# Side-chain recognition between a nanobody and a DUF2283 protein

The starting design is a nanobody of 120 residues, modelled with its CDR2 and CDR3 against the strands of a bacterial DUF2283 domain-containing protein and its framework against the adjoining loops. Every structure and effect described here is computed, by predicting the complex and rating its interface, and none is measured.

Target: MEARLTFEYDELGDILYIRSVPPYPEQETEQLAYNVFARRNPRSGAIEGIEILFFTQWLLKEGAPRVKGLGELFAGSRSAAHE

Starting design: EVQLVESGGGVVQPGRSLRLSCAASGFPISDYTMHWVRQAPGKGLEWIGNIYDGGITAYNPSLKSLVTISRDDSTNTLYLQMNSLRAEDTAIYYCARKKEWYTLSSGYYWGKGTLVTVSS

Predicted starting complex, target first:
Amino acid sequence: MEARLTFEYDELGDILYIRSVPPYPEQETEQLAYNVFARRNPRSGAIEGIEILFFTQWLLKEGAPRVKGLGELFAGSRSAAHE
Amino acid sequence: EVQLVESGGGVVQPGRSLRLSCAASGFPISDYTMHWVRQAPGKGLEWIGNIYDGGITAYNPSLKSLVTISRDDSTNTLYLQMNSLRAEDTAIYYCARKKEWYTLSSGYYWGKGTLVTVSS
Repeated sequence: MEARLTFEYDELGDILYIRSVPPYPEQETEQLAYNVFARRNPRSGAIEGIEILFFTQWLLKEGAPRVKGLGELFAGSRSAAHE
Repeated sequence: EVQLVESGGGVVQPGRSLRLSCAASGFPISDYTMHWVRQAPGKGLEWIGNIYDGGITAYNPSLKSLVTISRDDSTNTLYLQMNSLRAEDTAIYYCARKKEWYTLSSGYYWGKGTLVTVSS
């Protein structure tokens, strides 16, 4: 068994959501960069999701930029139980 | 029932400020990311910004210096403060809540909007 990452693109805000855990109200939001926000488990502090705002605009400007927090998300998701 | 009702729109002169309200019912506004969006006549939707369940805000870079999003959890109300209004800010303004990730329907609950007309 392996954790699944889900990707959702939302045209409304040009937001890419990358999640290992579905969102829930107790998750804590942290700004990692001007356009990158993490959703963290409130108990463990593990990153459970990343939101990249202005995603297509940012890609065009930056080329293939590094995404802060993504490596940590992958690390956390590999051990997560699902259901 | 999730319901969102915007208010505070009207006709204002350029250069003035206006605060819009969005009264939410059926859910505690503090548990969800809430968004403000606008649609100018003949244009597509333009995202203004959001407020996360923890209170952190993010804004469309082109509007960042002109708008502020806040909320009052005790009245379950979302606010959009707009300053230095210009004719191009004329639009219908909507608040929105993203639907849960597991639903099969399209992504947002929407209010019915409030019209702001900036006119000299």

Numbering is sequential along each chain and follows no antibody scheme. Framework residues V37, L45, W47 and W110 surround target L12, while W47 and P61 meet target F54. In CDR2, Y52, I56 and A58 gather on target F37, and D53 pairs with target R39. CDR3 directs K98 toward target E8 and D10, Y108 toward D10 and L12, and W101 toward the target's proline-rich loop at P22 and P23.

Each mutant is built on and compared with the reference, the best design so far. All substitutions are in the binder.

## CDR2 and the surface around target F37

A58M lengthens a CDR2 alanine that touches only target F37. The modelled interface improves, and this mutant becomes the reference. Methionine reaches target Y34, L53 and F54 as well as F37, so its flexible, nonpolar chain probably covers more of this hydrophobic patch.

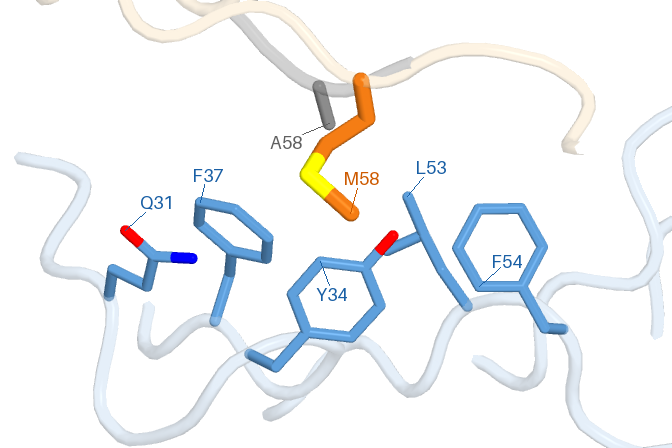
A58M, with the old side chain in gray, the new one in orange, and target Q31, Y34, F37, L53 and F54 in blue. Only one of the repeated predictions is pictured each time, with dashes for its possible hydrogen bonds; the description keeps to bonds found in a majority of the models.

I56L+K99E changes a CDR2 isoleucine lying against target Q31 and F37, and reverses the charge of a CDR3 lysine with no steady partner. Predicted binding is about the same, and the reference stands. L56 touches only F37, and E99 has no lasting contact. Binder E100 gains a salt bridge to target R39, which may offset the lost packing.

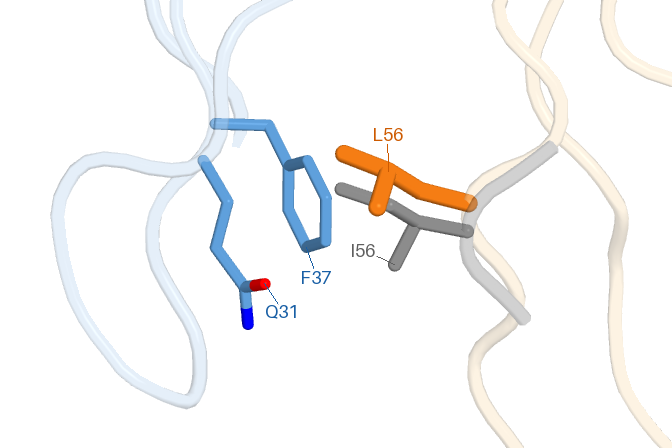
I56L beside target Q31 and F37.

I56L+M58A+K99E+L104V repeats that pair, withdraws the methionine from its hydrophobic patch, and shortens a CDR3 leucine that has no regular contact. The combination is computed to be favorable and is carried forward. The nanobody shifts: L56 meets target T29, E30 and F37, A58 keeps F37, V104 settles against target T6 and P22, and binder W101 gains target Y24 and P25. The new seating may compensate for the lost methionine contacts, although no single substitution can take the credit.

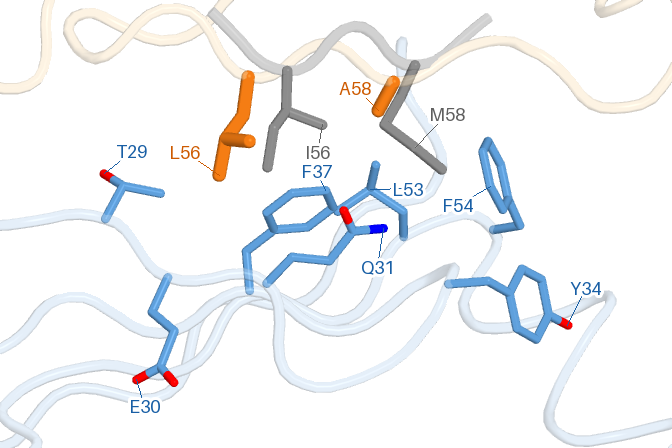
M58A and I56L with target T29, E30, Q31, Y34, F37, L53 and F54.

## The acidic side chains of the target strands

Y108I replaces a CDR3 tyrosine that hydrogen-bonds to target D10 and rests on D10 and L12. Predicted binding is far weaker, and no reliable pose emerges. Isoleucine has neither the hydroxyl nor the broad ring, which probably suit this boundary between acidic and nonpolar surface.

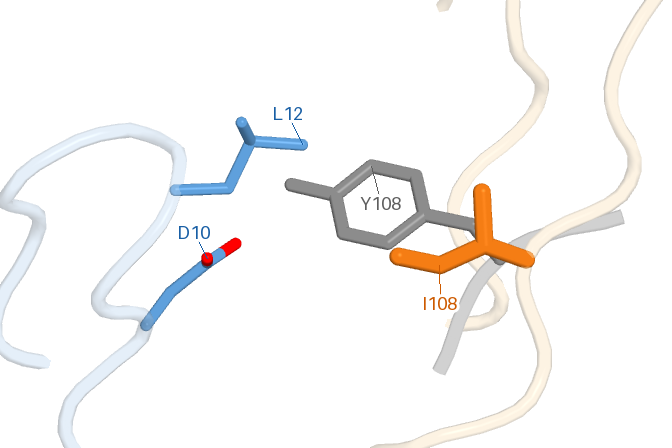
Y108I beside target D10 and L12.

K98I removes the CDR3 lysine that forms a salt bridge with target D10 and lies against target Y17. The modelled interface deteriorates sharply, leaving the nanobody's placement uncertain. A likely cause is the loss of a positive charge beside the target's carboxylates.

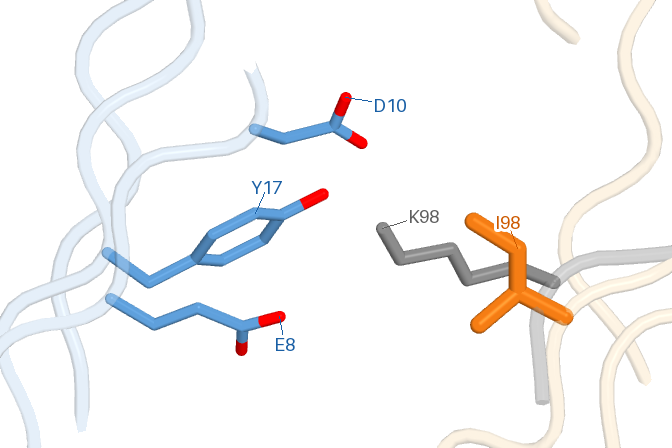
K98I, laid onto the reference pose, with target E8, D10 and Y17.

P28T+Y52R+W101P+S105G alters all three CDRs. Y52 lies against target T29, F37 and E51 and hydrogen-bonds to E51, while W101 covers target P23, Y24, P25 and R39. Binder P28 has no steady contact, and S105 only grazes target E8. The set is predicted to be severely damaging. R52 keeps F37 and forms a salt bridge with E51, but sits near the positive R39, and P101 has no lasting contact. Binder D53 also loses its bridge to R39. Repulsion and lost aromatic packing may both contribute.

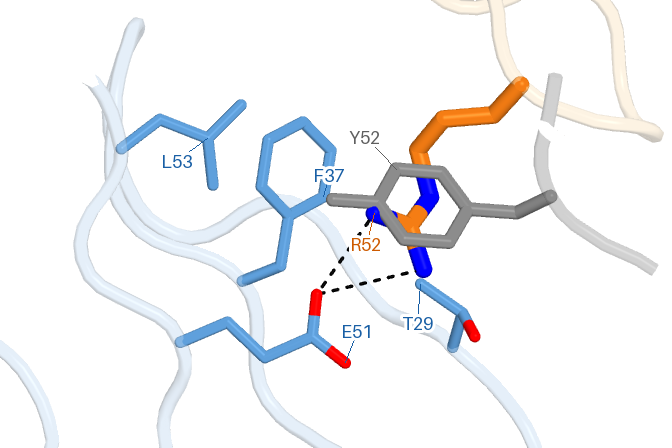
Y52R among target T29, F37, E51 and L53.

K98Y puts an aromatic ring in place of the lysine that contacts target D10 and Y17. This mutant is predicted to bind much more weakly, with no dependable pose. A neutral hydrogen-bond donor apparently cannot stand in for the flexible, charged side chain.

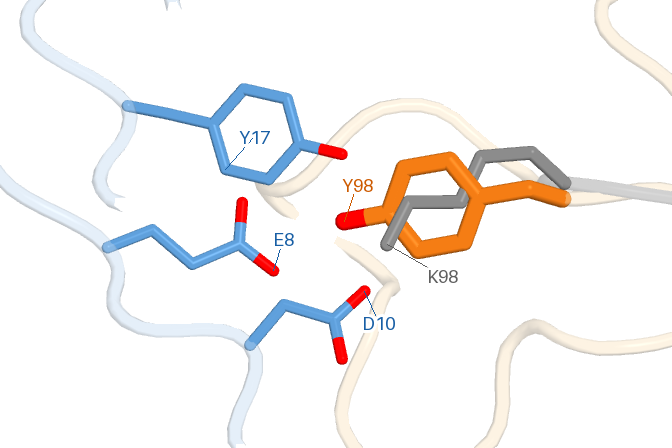
K98Y, laid onto the reference pose, with target E8, D10 and Y17.

Y52R+W101P replaces only the tyrosine at target E51 and the tryptophan on the proline-rich loop. The pair is computed to be highly unfavorable, and the complex cannot be modelled with confidence. These two substitutions therefore suffice for a large loss without P28T or S105G, though their separate shares are unknown.

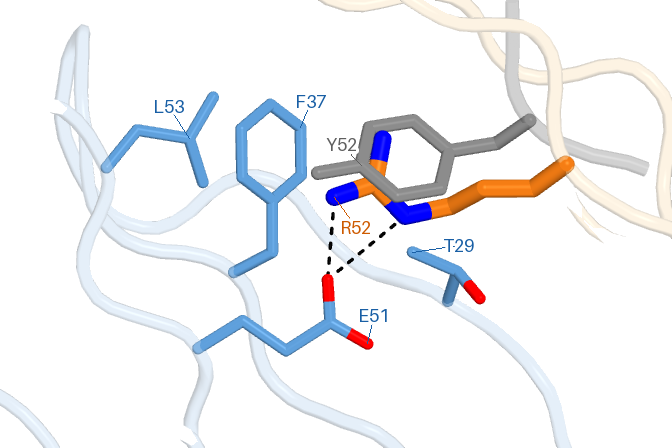
Y52R with target T29, F37, E51 and L53.

Y52A+D53E trims the same tyrosine to a methyl group and lengthens the aspartate paired with target R39. Predicted binding is again far weaker, without a trustworthy pose. Removing the ring from target T29 and F37, and the hydroxyl from E51, is a plausible cause, but the longer acid may contribute.

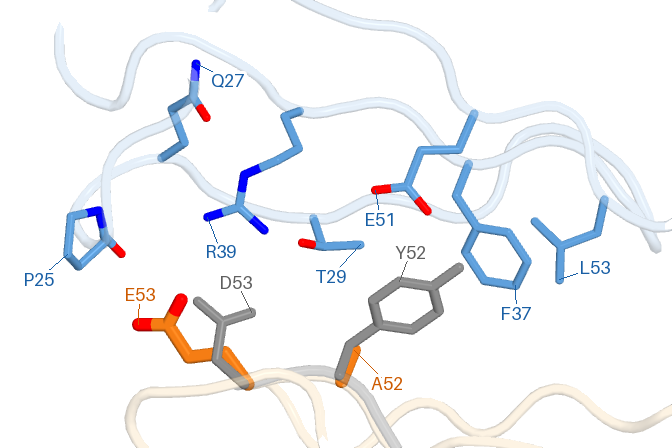
Y52A+D53E, laid onto the reference pose, with target P25, Q27, T29, F37, R39, E51 and L53.

K98P+S106P replaces the lysine at target D10 and Y17 together with a CDR3 serine that hydrogen-bonds to target E8 through both backbone and side chain. The modelled interface deteriorates greatly, and no clear arrangement remains. Proline lacks a charge, a hydroxyl and a backbone NH, so it probably forfeits these polar contacts and may also distort the loop.

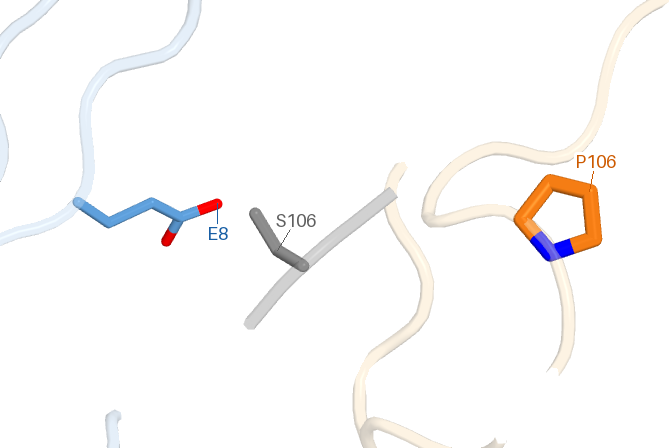
S106P, laid onto the reference pose, beside target E8.

D53E+Y108W enlarges both the aspartate at target R39 and the tyrosine at target D10 and L12. The mutant is predicted to bind far more weakly. Yet E53 keeps the salt bridge, and W108 keeps the hydrogen bond and the packing. The contacts do not explain the loss.

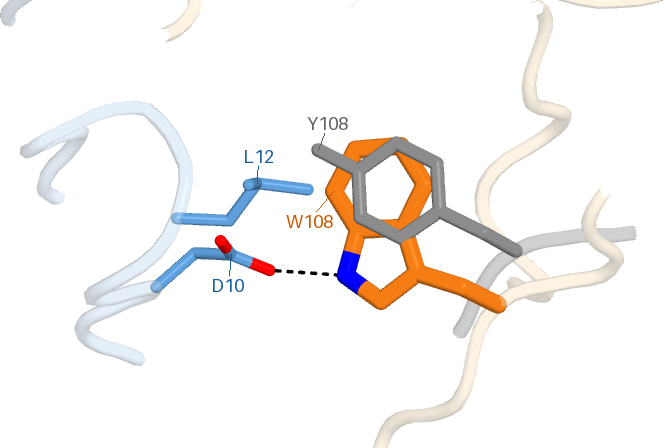
Y108W beside target D10 and L12.

## Around target R39

D53T+Y59V removes the CDR2 charge paired with target R39 and shrinks a tyrosine that just brushes target F54. The pair is predicted to be advantageous and gives the new reference. T53 lightly touches target P25, and V59 remains marginal at F54. Target R39 now forms a salt bridge with binder E100 and loses its contact with binder W101. This exchange of partners may underlie the gain, but neither substitution is tested alone.

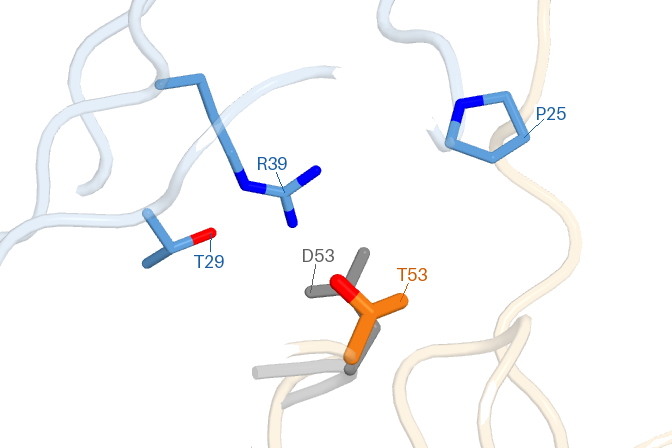
D53T near target P25, T29 and R39.

T33R introduces a long, positive side chain at a CDR1 position that scarcely reaches target R39. The change is computed to be unfavorable. R33 hydrogen-bonds to target Y17 and pairs with target E51, but it lies close to R39, whose bridge to binder E100 disappears. Crowding like charges seems to cost more than the new bonds return.

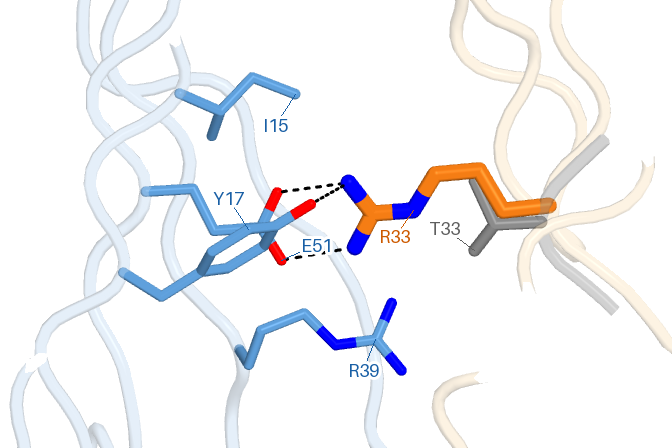
T33R among target I15, Y17, R39 and E51.

## CDR3 on the proline-rich loop

Y102V replaces a tyrosine that lies on target Y24 and P25 and makes a main-chain hydrogen bond with the backbone of target P23. Predicted binding is weaker. V102 makes no steady contact, and binder S106 loses its backbone bond to target E8, although binder K98 gains a salt bridge there. The ring probably helps seat CDR3 against the loop.

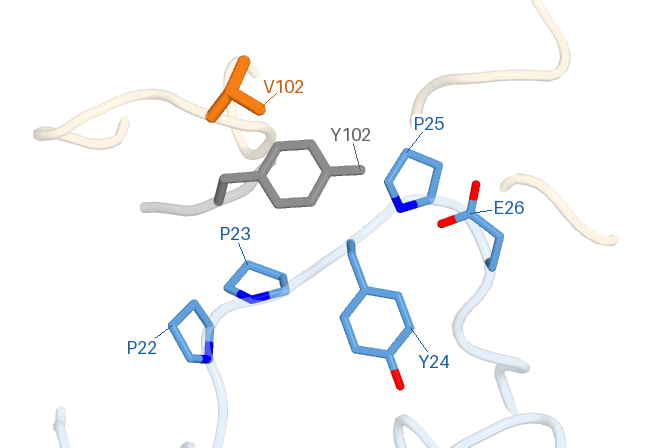
Y102V beside target P22, P23, Y24, P25 and E26.

E100G+Y102G strips away that ring along with the glutamate that bridges to target R39 while lying near the like-charged target E51. The modelled interface deteriorates. G100 only skims target P23, while G102 keeps the backbone bond to it without packing on Y24 or P25. That bond appears insufficient to make up for the missing side chains, and the glycines may also loosen CDR3.

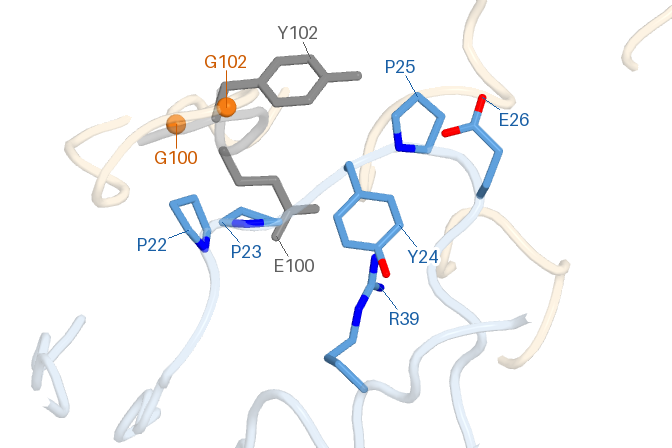
E100G+Y102G with target P22, P23, Y24, P25, E26 and R39.

## Polar contacts at target E51 and D10

Y52F+S105G takes the hydroxyl from the tyrosine that bonds to target E51 and now rests on target T29, F37 and R39. It also removes the serine side chain at the edge of target E8. The pair is predicted to be very damaging. F52 stays on T29 and F37 without the hydrogen bond, and G105 has no steady contact. In CDR3, K98 trades target D10 for E8, and W101 and Y102 lose their contacts with target P23. The tyrosine hydroxyl may help hold the pose, though added flexibility from glycine could also explain the disturbance.

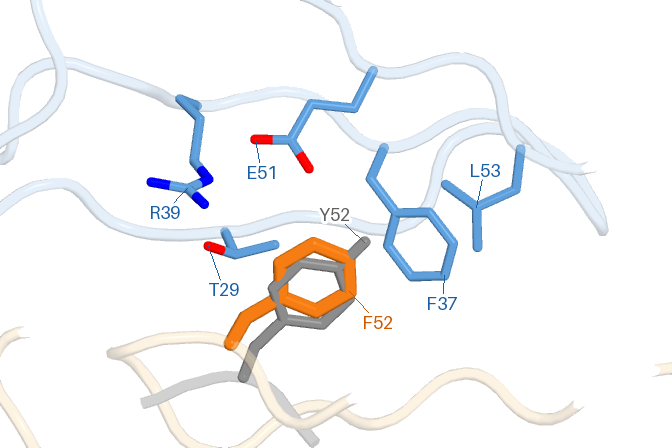
Y52F among target T29, F37, R39, E51 and L53.

K98I, now made in the reference carrying D53T+Y59V, again removes the lysine paired with target D10. Predicted binding is far weaker, and the pose is unresolved. The apparent need for this charge persists after the rearrangement around target R39.

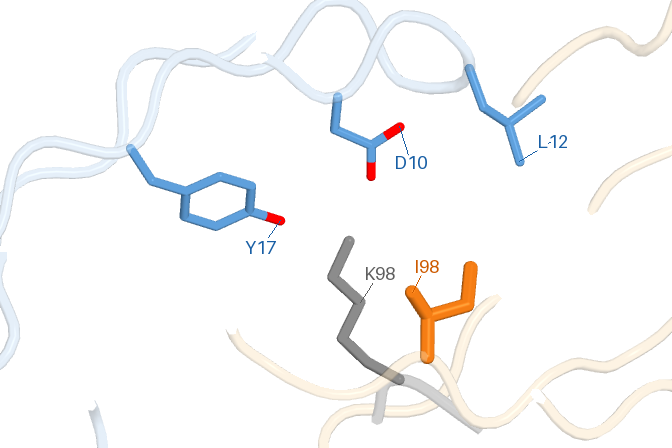
K98I, laid onto the reference pose, with target D10, L12 and Y17.

## The interface as a whole

The best design of the series is the reference established by D53T+Y59V, which differs from the start by D53T+I56L+Y59V+K99E+L104V. It is predicted to bind much more tightly than the starting design, and its interface is modelled with confidence.

Final design: EVQLVESGGGVVQPGRSLRLSCAASGFPISDYTMHWVRQAPGKGLEWIGNIYTGGLTAVNPSLKSLVTISRDDSTNTLYLQMNSLRAEDTAIYYCARKEEWYTVSSGYYWGKGTLVTVSS

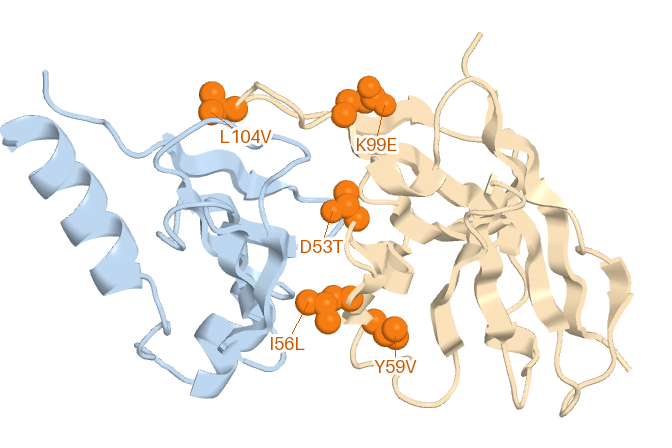
The final complex, with the target in pale blue, the binder in pale orange, and side chains that differ from the start as orange spheres.

The predictions favor a binder that meets the target's acidic groups with well-placed polar partners: lysine at 98 and tyrosine at 108 for target D10, tyrosine at 52 for target E51, and serine at 106 for target E8. Single substitutions support the first two, whereas the case for Y52 and S106 rests on combined changes.

Nonpolar packing surrounds these contacts. Binder V37, L45, W47 and W110 enclose target L12, though they are never varied. The aromatic W101 and Y102 cover the target's proline-rich loop, with V104 beside them, while binder L56 and A58 lie on target F37. Methionine at 58 is favorable in the starting pose, but the best design does without it. Target R39 has an acidic partner in binder E100, which appears to leave position 53 free to be neutral.

The predictions argue against neutralizing binder K98, placing arginine near target R39, stripping the contacting aromatic rings, and combinations that put proline or glycine into CDR3. Even conservative enlargement calls for caution, since D53E+Y108W keeps its contacts and is still computed to be strongly unfavorable.